# Design review: a minibinder against a bacterial phosphoesterase

Target phosphoesterase sequence: MQVGVISDTHGLLRPEALAALAGSDLILHAGDVGKPEILARLADLAPTLAVRGNVDRSEWARDLPETLVHVAAGVWFYLLHDVRALDLSPGPAGFRVVVSGHSHRASLEERAGVLYLNPGAAGPRRFRLPLCVALLHLEGGEVRTELRELSVRP

Starting binder, 66 residues: MREPTEAERALVEEYRQRLIEAIEEAEREAEASGRSFRWLYNHPGSPVRQAHEALIKLLRRLRPRQ

A model of the two together, with the target as the first chain:
Amino acid sequence: MQVGVISDTHGLLRPEALAALAGSDLILHAGDVGKPEILARLADLAPTLAVRGNVDRSEWARDLPETLVHVAAGVWFYLLHDVRALDLSPGPAGFRVVVSGHSHRASLEERAGVLYLNPGAAGPRRFRLPLCVALLHLEGGEVRTELRELSVRP
Amino acid sequence: MREPTEAERALVEEYRQRLIEAIEEAEREAEASGRSFRWLYNHPGSPVRQAHEALIKLLRRLRPRQ
Repeated sequence: MQVGVISDTHGLLRPEALAALAGSDLILHAGDVGKPEILARLADLAPTLAVRGNVDRSEWARDLPETLVHVAAGVWFYLLHDVRALDLSPGPAGFRVVVSGHSHRASLEERAGVLYLNPGAAGPRRFRLPLCVALLHLEGGEVRTELRELSVRP
Repeated sequence: MREPTEAERALVEEYRQRLIEAIEEAEREAEASGRSFRWLYNHPGSPVRQAHEALIKLLRRLRPRQ
């Protein structure tokens, strides 16, 4: 099972991000979506879930939850936009993956059996950081993660 | 760190199972009906949303204060 993870699109959904997410069975958006059309276009690729980011304050975004729990292929996900707002202990709570965004810095860190994933930003380029998405491959209870830098012309 | 009782562990497992079943039903309904999966997951009357809220409230009560 392939899970596509994208964040911080800020109203821009790049063709390179869509190409990288192609073949996903599920798409998770870690917030700062920017426009509702982004979620609609992602939903054309696969079932899509999203959390609210800091810029998602308009009327269309009121249905976006602050936090989200999902289970796919026996893997438990906890999603929130800013990992600094985490208010539970993910390992003891039974989560395998914590997904966040906000910082625009792609990262993977595993601590005490929990993967902390930030896919980076996929929209406008900020702070000279690479544009990224992430792909998770779920099989037999195992999680394999790939950060995918987007090839976007300056 | 506070250890959960056997009864609390059993309750957590029950709530986790309820969430799994609600998610699976939402997935089937999205495929069958063309309704948005995200809407089926999050709307105010959603069985998924209700199961999610109940589980999270329980897990937050069990977390150690630090």

The site centres on target strands carrying Leu49, Leu68, Val69, His70, Trp76 and Tyr78. Target loops add Asp63 and Pro65, along with a stretch from Asp87 to Phe95 that offers an acidic side chain, nonpolar surface and accessible backbone. At the start, the binder's first helix lies against target Val69, His70 and Trp76, its second covers target Leu49, and its third runs from target Val69 to Asp87.

All structures and binding effects described here are inferred by computation, not observed in experiments. Each design mutates the template, meaning the best design so far. Target residues are labelled as such, and all others belong to the binder.

## The helices over the target strands

Bearing p.Phe37Asn and p.Arg38Glu in the second helix, the binder is predicted to bind less strongly. Phe37 rests on target Pro47, Leu49 and His70, whereas the small, polar Asn37 finds no lasting partner. Position 38 moves from target Leu39 to Thr48, and nearby Tyr41 loses its hydrogen bonds. Lost aromatic packing is a plausible cause, though the charge reversal may contribute. The template stays.

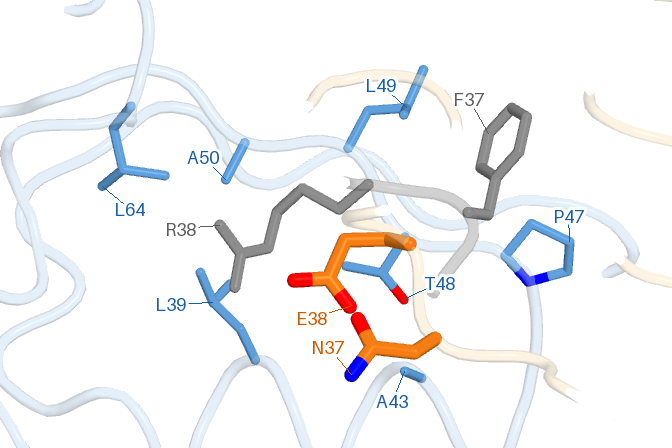
Mutations p.Phe37Asn and p.Arg38Glu, with old side chains in gray, new ones in orange, and target residues including Leu39, Pro47, Thr48 and Leu49 in blue. Here and below, any dashes link polar atoms that lie close in one sampled model; the discussion ignores those that don't recur across predictions.

Next come p.Glu6Pro and p.His52Met. Predicted verdict: a gain, and both enter the template. Position 6, in the first helix, has no persistent target contact in either form. In the third helix, Met52 keeps histidine's packing against target Leu68 and Val69 but gives up the hydrogen bond to the latter's backbone. Arg49 gains a bond to the backbone of target Asp63. Flexible methionine may fit this patch well, but its effect cannot be separated from the proline's.

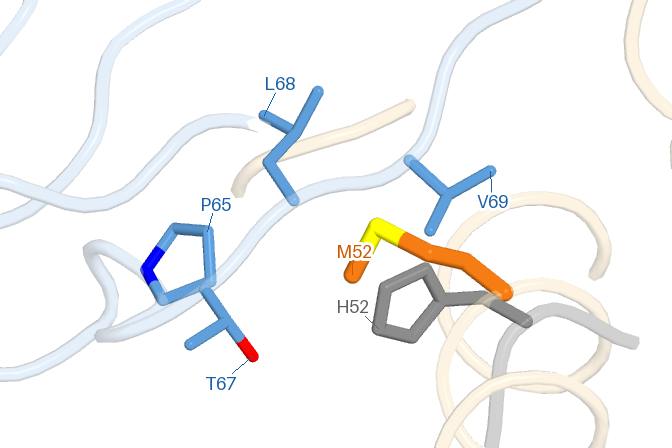
Mutation p.His52Met beside target Pro65, Thr67, Leu68 and Val69.

The binder with p.Leu19Met and p.Ile23Tyr is predicted to underperform the template, so neither is kept. In the first helix, Met19 still meets target Val69 but loses leucine's contact with target Trp76, while Tyr23 meets target His70 as isoleucine does. Tyr41 also loses its bond to the target Val69 backbone. The branched originals may fit these strands more closely.

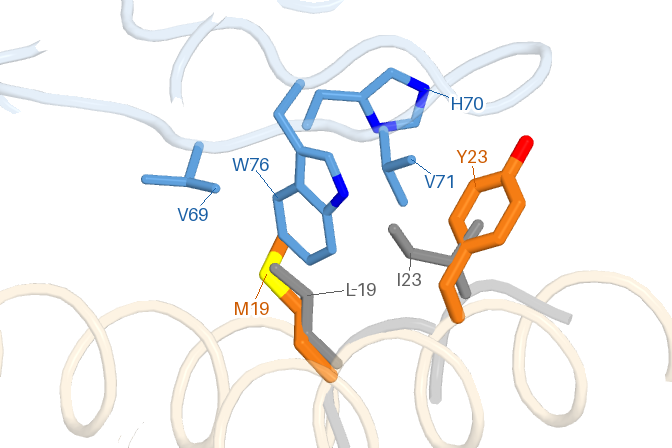
Mutations p.Leu19Met and p.Ile23Tyr with target Val69, His70, Val71 and Trp76.

## The acidic loop residues and the flanking patches

Taken as a pair, p.Arg49Tyr and p.Arg60His are expected to bind the target less tightly than the template, which stands. Both remove positive charge from the third helix. Tyr49 abandons the backbone of target Asp63 and the ring of target Pro65. His60 hydrogen-bonds to target Asp87 and touches target Leu88, but lacks arginine's salt bridge to that aspartate and its bond to target Thr67. A shorter, mostly uncharged side chain is probably a poorer partner for the carboxylate.

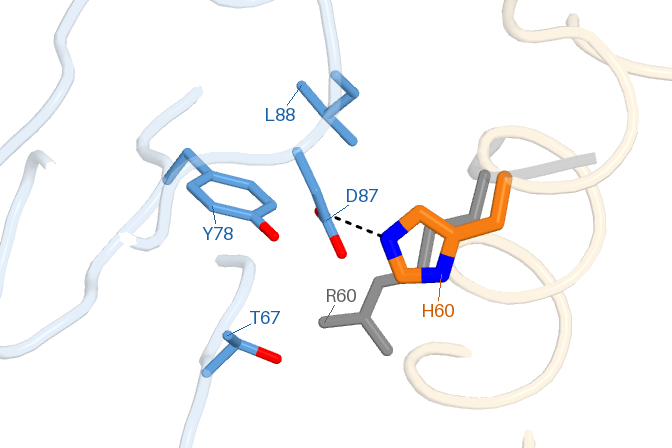
Mutation p.Arg60His among target Thr67, Tyr78, Asp87 and Leu88.

I'd call p.Arg38Tyr with p.Pro64Thr neutral for predicted binding, and neither is retained. Tyr38 keeps the contact with target Leu39 and adds target Thr48 and Leu64. In the tail, Thr64 loses proline's faint touch on target Ser89, and elsewhere Leu55 slips off target Trp76. Broader contact at position 38 brings no net benefit here.

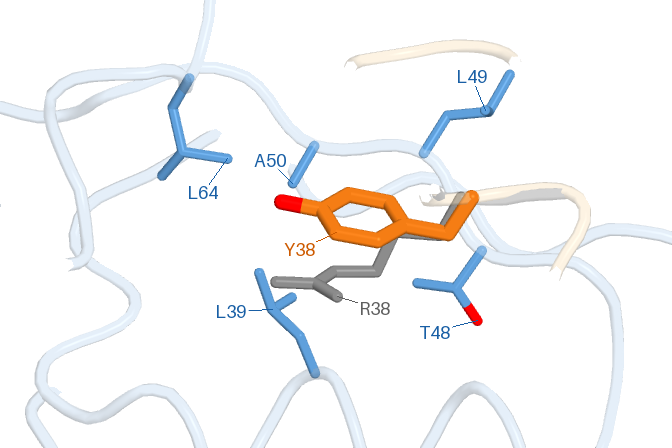
Mutation p.Arg38Tyr near target Leu39, Thr48 and Leu64.

Bearing p.Arg38Pro and p.Tyr41Thr, the binder has essentially unchanged predicted strength, and the template stays. Pro38 leaves target Leu39 and only grazes target Ala43. Thr41 retains target Leu49, but loses tyrosine's packing on target His70 and its hydrogen bonds to that residue and the target Val69 backbone. The contacts do not explain why these losses cost so little.

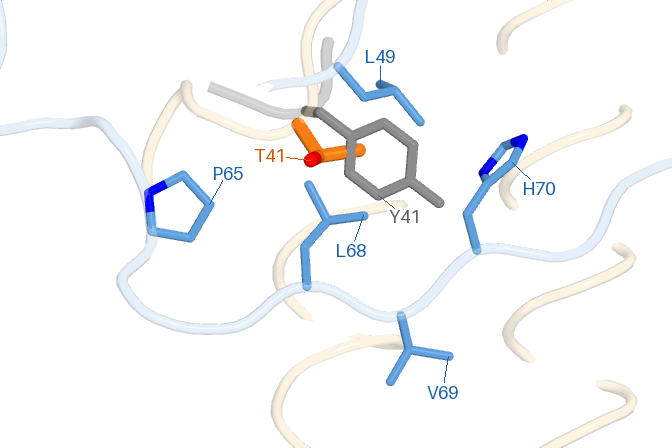
Mutation p.Tyr41Thr with target Leu49, Val69 and His70.

The next design carries p.Asn42Thr and p.Leu59Val. Computed verdict: neutral, with neither kept. Thr42, in the second helix, settles on target Leu64 and Pro65, which asparagine only brushes. In the third helix, the shorter Val59 keeps target Ala93 but no longer reaches target Phe95. The changes may offset each other, or both may matter little.

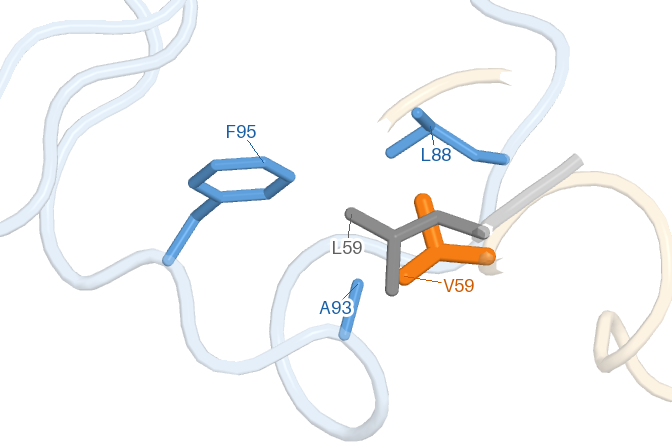
Mutation p.Leu59Val beside target Leu88, Ala93 and Phe95.

## The binder's termini and third helix

The binder with p.Pro4Tyr and p.Met52Asp is predicted to outbind the template and replaces it. Near the N-terminus, Tyr4 reaches target Pro92 and Ala93, where proline has no stable contact. Asp52 stays against target Leu68 and Val69 and restores a hydrogen bond to the latter's backbone, a role that suits a carboxylate. Arg16 also gains a bond to the target Ala93 backbone. The aromatic packing, the polar contacts or both could account for the gain.

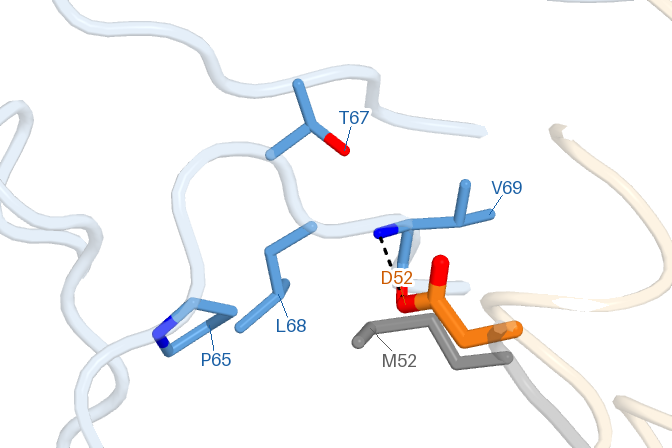
Mutation p.Met52Asp beside target Pro65, Thr67, Leu68 and Val69.

The variant with p.Arg2Lys and p.Arg65Ala may well bind as tightly as the template, by prediction, and is set aside. Position 2 skims target Pro92 with either side chain, and position 65 has no lasting partner before or after. That fits the marginal role of both positions in this template.

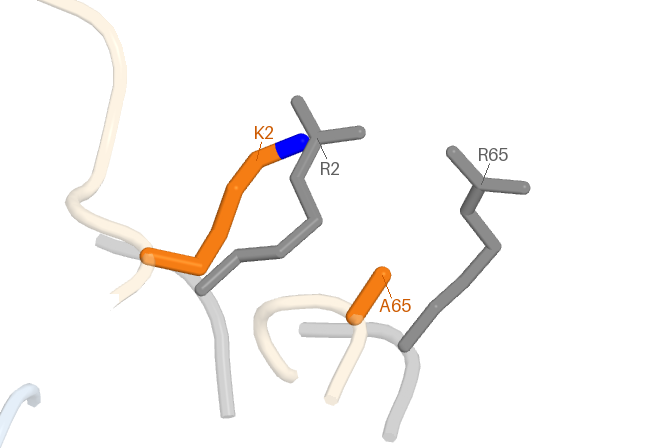
Mutations p.Arg2Lys and p.Arg65Ala, with no target residue near enough to draw.

I'd call p.Arg49Gln with p.Leu59Val neutral for modelled binding, so the template holds. Gln49 gives up arginine's contacts with target Asp63 and Pro65. Val59 keeps target Leu88 and Ala93 but loses target Phe95, which Ile56 now touches. Since the Arg49 contacts appear dispensable, the earlier loss with p.Arg49Tyr and p.Arg60His may owe more to position 60, although no design isolates it.

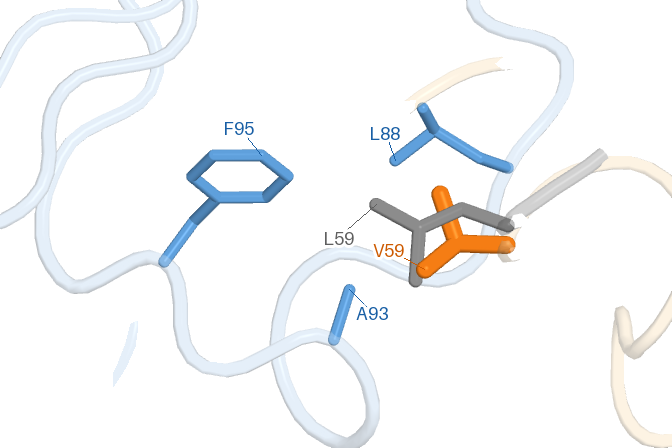
Mutation p.Leu59Val with target Leu88, Ala93 and Phe95.

Bearing p.Arg38Gln and p.Leu59Val, the binder is computed to bind about as strongly as the template, which remains. Gln38 trades packing on target Leu39 for glancing contacts across that patch. Val59 again lets go of target Phe95 while Ile56 picks it up, which may help the interface tolerate the smaller side chain.

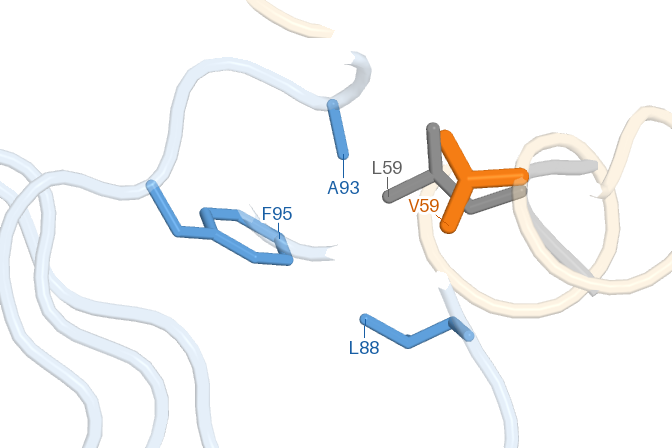
Mutation p.Leu59Val near target Leu88, Ala93 and Phe95.

Mutations p.Tyr4Pro and p.Asp52His restore the starting residues at these positions. Predicted verdict: a loss, so Tyr4 and Asp52 stay. Pro4 gives up target Pro92 and Ala93, while His52 makes the same contacts as aspartate. The bonds from Arg16 to target Ala93 and from Arg49 to target Asp63 also disappear. This hints that Tyr4 matters, though the size and charge of residue 52 could count too.

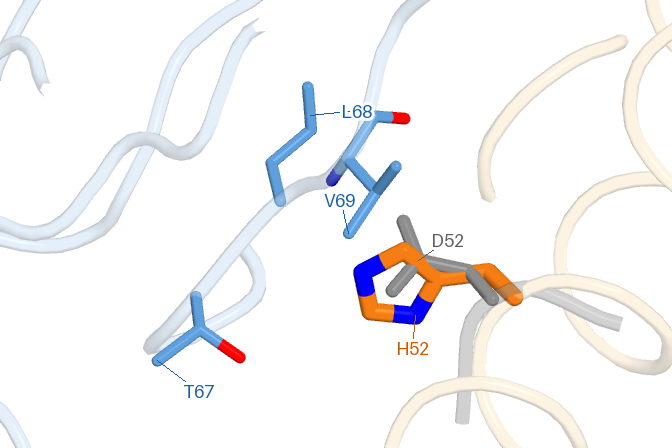
Mutation p.Asp52His beside target Thr67, Leu68 and Val69.

The binder with p.Met1Glu and p.Leu55Phe matches the template in predicted binding and is not carried forward. Glu1 keeps target Ser89 but loses target Pro92. In the third helix, Phe55 lies against target Val69, Trp76 and Phe95, where leucine only grazes the first two. The ring seems to fill available space, with any benefit either small or cancelled at the N-terminus.

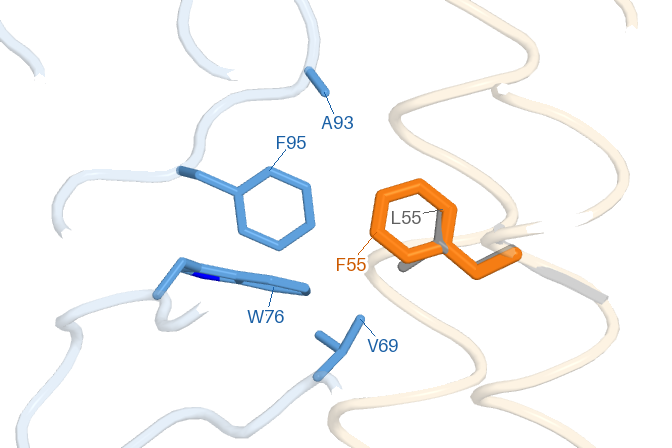
Mutation p.Leu55Phe among target Val69, Trp76, Ala93 and Phe95.

## The strand face from target Leu49 to Trp76

Taken together, p.Arg16Thr and p.Leu19Tyr give a variant expected to bind far less tightly than the template, and both are dropped. Thr16 still touches target Trp76 but loses arginine's hydrogen bonds to the backbone of target Ala93 and Gly94. Tyr19 adds packing on target Trp76 and a bond to the target Val69 backbone, yet Ile23 loses target His70 and Val71. Threonine is probably too short to reach the loop, and the bulky tyrosine may unseat the first helix.

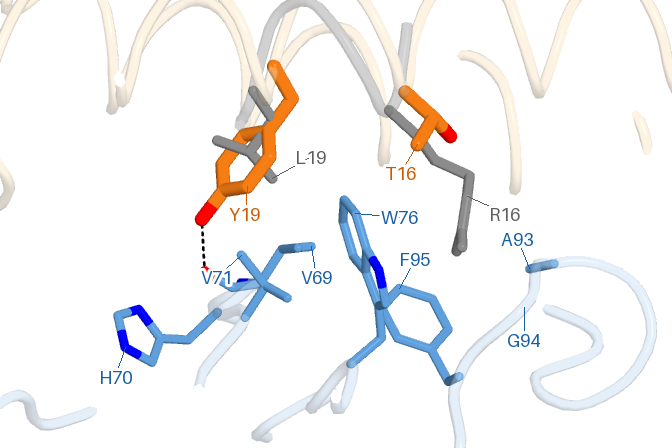
Mutations p.Arg16Thr and p.Leu19Tyr with target Val69, Trp76, Ala93 and Gly94.

I'd call p.Phe37Trp with p.Arg38His neutral for predicted binding, leaving the template as it is. The original pair rests on target Pro47, Leu49 and Leu39, whereas Trp37 only skims target Ala43 and Thr48, and His38 target Thr48 and Leu49. The contacts do not explain this tolerance, which cautions against blaming the first design's loss on Phe37 packing alone.

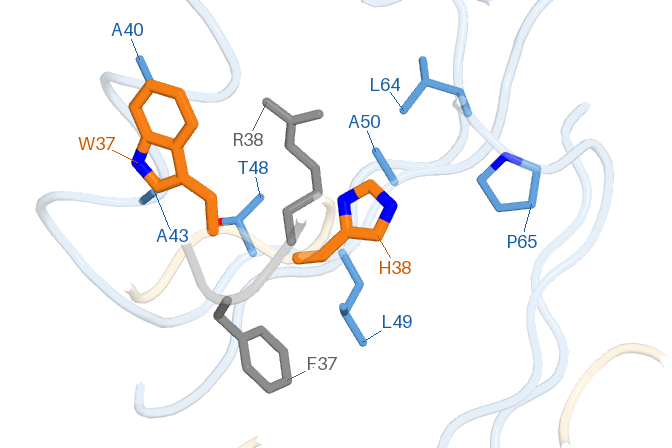
Mutations p.Phe37Trp and p.Arg38His near target Ala43, Thr48 and Leu49, with the old binder overlaid on the new pose.

Bearing p.Tyr41Phe and p.Ile56Met, the binder is modelled to bind with similar strength, and neither mutation is kept. Lacking the hydroxyl, Phe41 loses the hydrogen bonds to target Val69 and His70. It also leaves target Leu68 but stays on target Leu49 and His70. Met56 covers target Val69, Tyr78 and Leu88 just as isoleucine does. As with threonine, the Tyr41 hydrogen bonds appear optional.

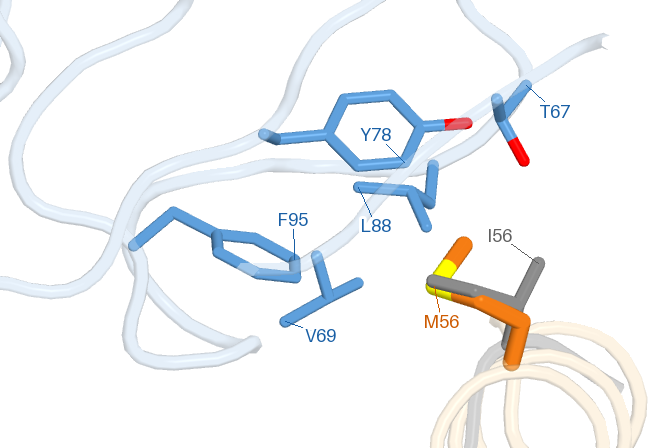
Mutation p.Ile56Met among target Val69, Tyr78 and Leu88.

## The target loop from Asp87 to Phe95

Another design combines p.Ile20Asn and p.Leu59Tyr. Predicted verdict: a large loss, and the template stays. Ile20 lies on target Trp76, whereas Asn20 shifts to target Val71, which Ile23 loses. Tyr59 keeps leucine's contacts with target Leu88, Ala93 and Phe95 and adds a bond to the target Ala93 backbone. Removing nonpolar cover from the tryptophan is a likely cause, though crowding by Tyr59 cannot be excluded.

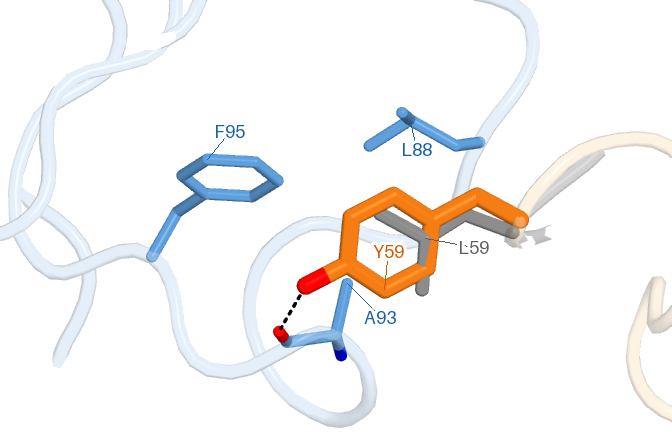
Mutation p.Leu59Tyr beside target Leu88, Ala93 and Phe95.

The binder with p.Leu55Tyr and p.Arg63Trp is predicted to outbind the template, and both mutations are kept. Tyr55 rests on target Trp76, which leucine only brushes. Just past the third helix, Trp63 exchanges arginine's contacts with target Asp87 and Leu88 for packing on target Pro92 and Ala93. It also hydrogen-bonds to the target Pro92 backbone and pairs its own backbone with that of target Ser89. Tyr4 loses target Pro92, while Ile56 gains target Thr67 and Leu68. Both new rings plausibly cover nonpolar surface, and neither can take sole credit.

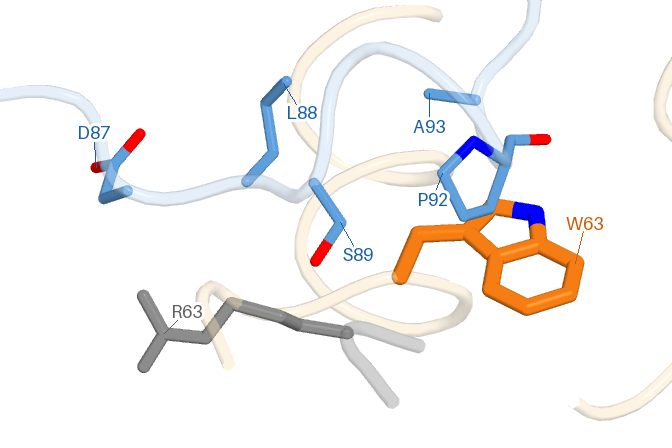
Mutation p.Arg63Trp with target Asp87, Leu88, Ser89, Pro92 and Ala93.

## The whole interface

The best design carries p.Pro4Tyr, p.Glu6Pro, p.His52Asp, p.Leu55Tyr and p.Arg63Trp. It is predicted to bind far better than the starting binder, and its interface is modelled with confidence.

Final sequence: MREYTPAERALVEEYRQRLIEAIEEAEREAEASGRSFRWLYNHPGSPVRQADEAYIKLLRRLWPRQ

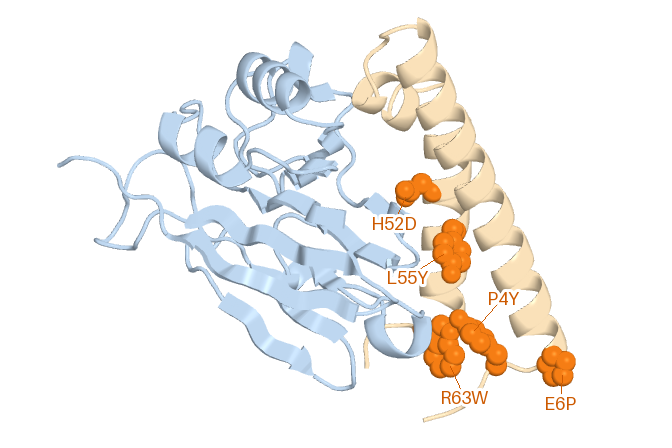
The final complex, with the target in pale blue, the binder in pale orange and side chains that differ from the start as orange spheres.

The predictions favor branched nonpolar residues at binder positions 19, 20 and 23, over target Val69, His70 and Trp76, with a long arginine at 16. Along the third helix, they favor Asp52 at the target Val69 backbone, aliphatic side chains at 56 and 59, and Arg60 opposite target Asp87. Aromatics at 4, 55 and 63 feature in improved designs, always alongside another mutation, and the contribution of Pro6 is unexplained.

Positions 38, 41 and 42 tolerate several changes without predicted gain. The combinations to avoid are those that enlarge or add polarity to the first helix's nonpolar face, shorten Arg16, replace both Arg49 and Arg60, or pair a small polar residue at 37 with an acid at 38. An extra hydrogen bond is a poor guide by itself, since both large predicted losses gain one while giving up packing along the first helix.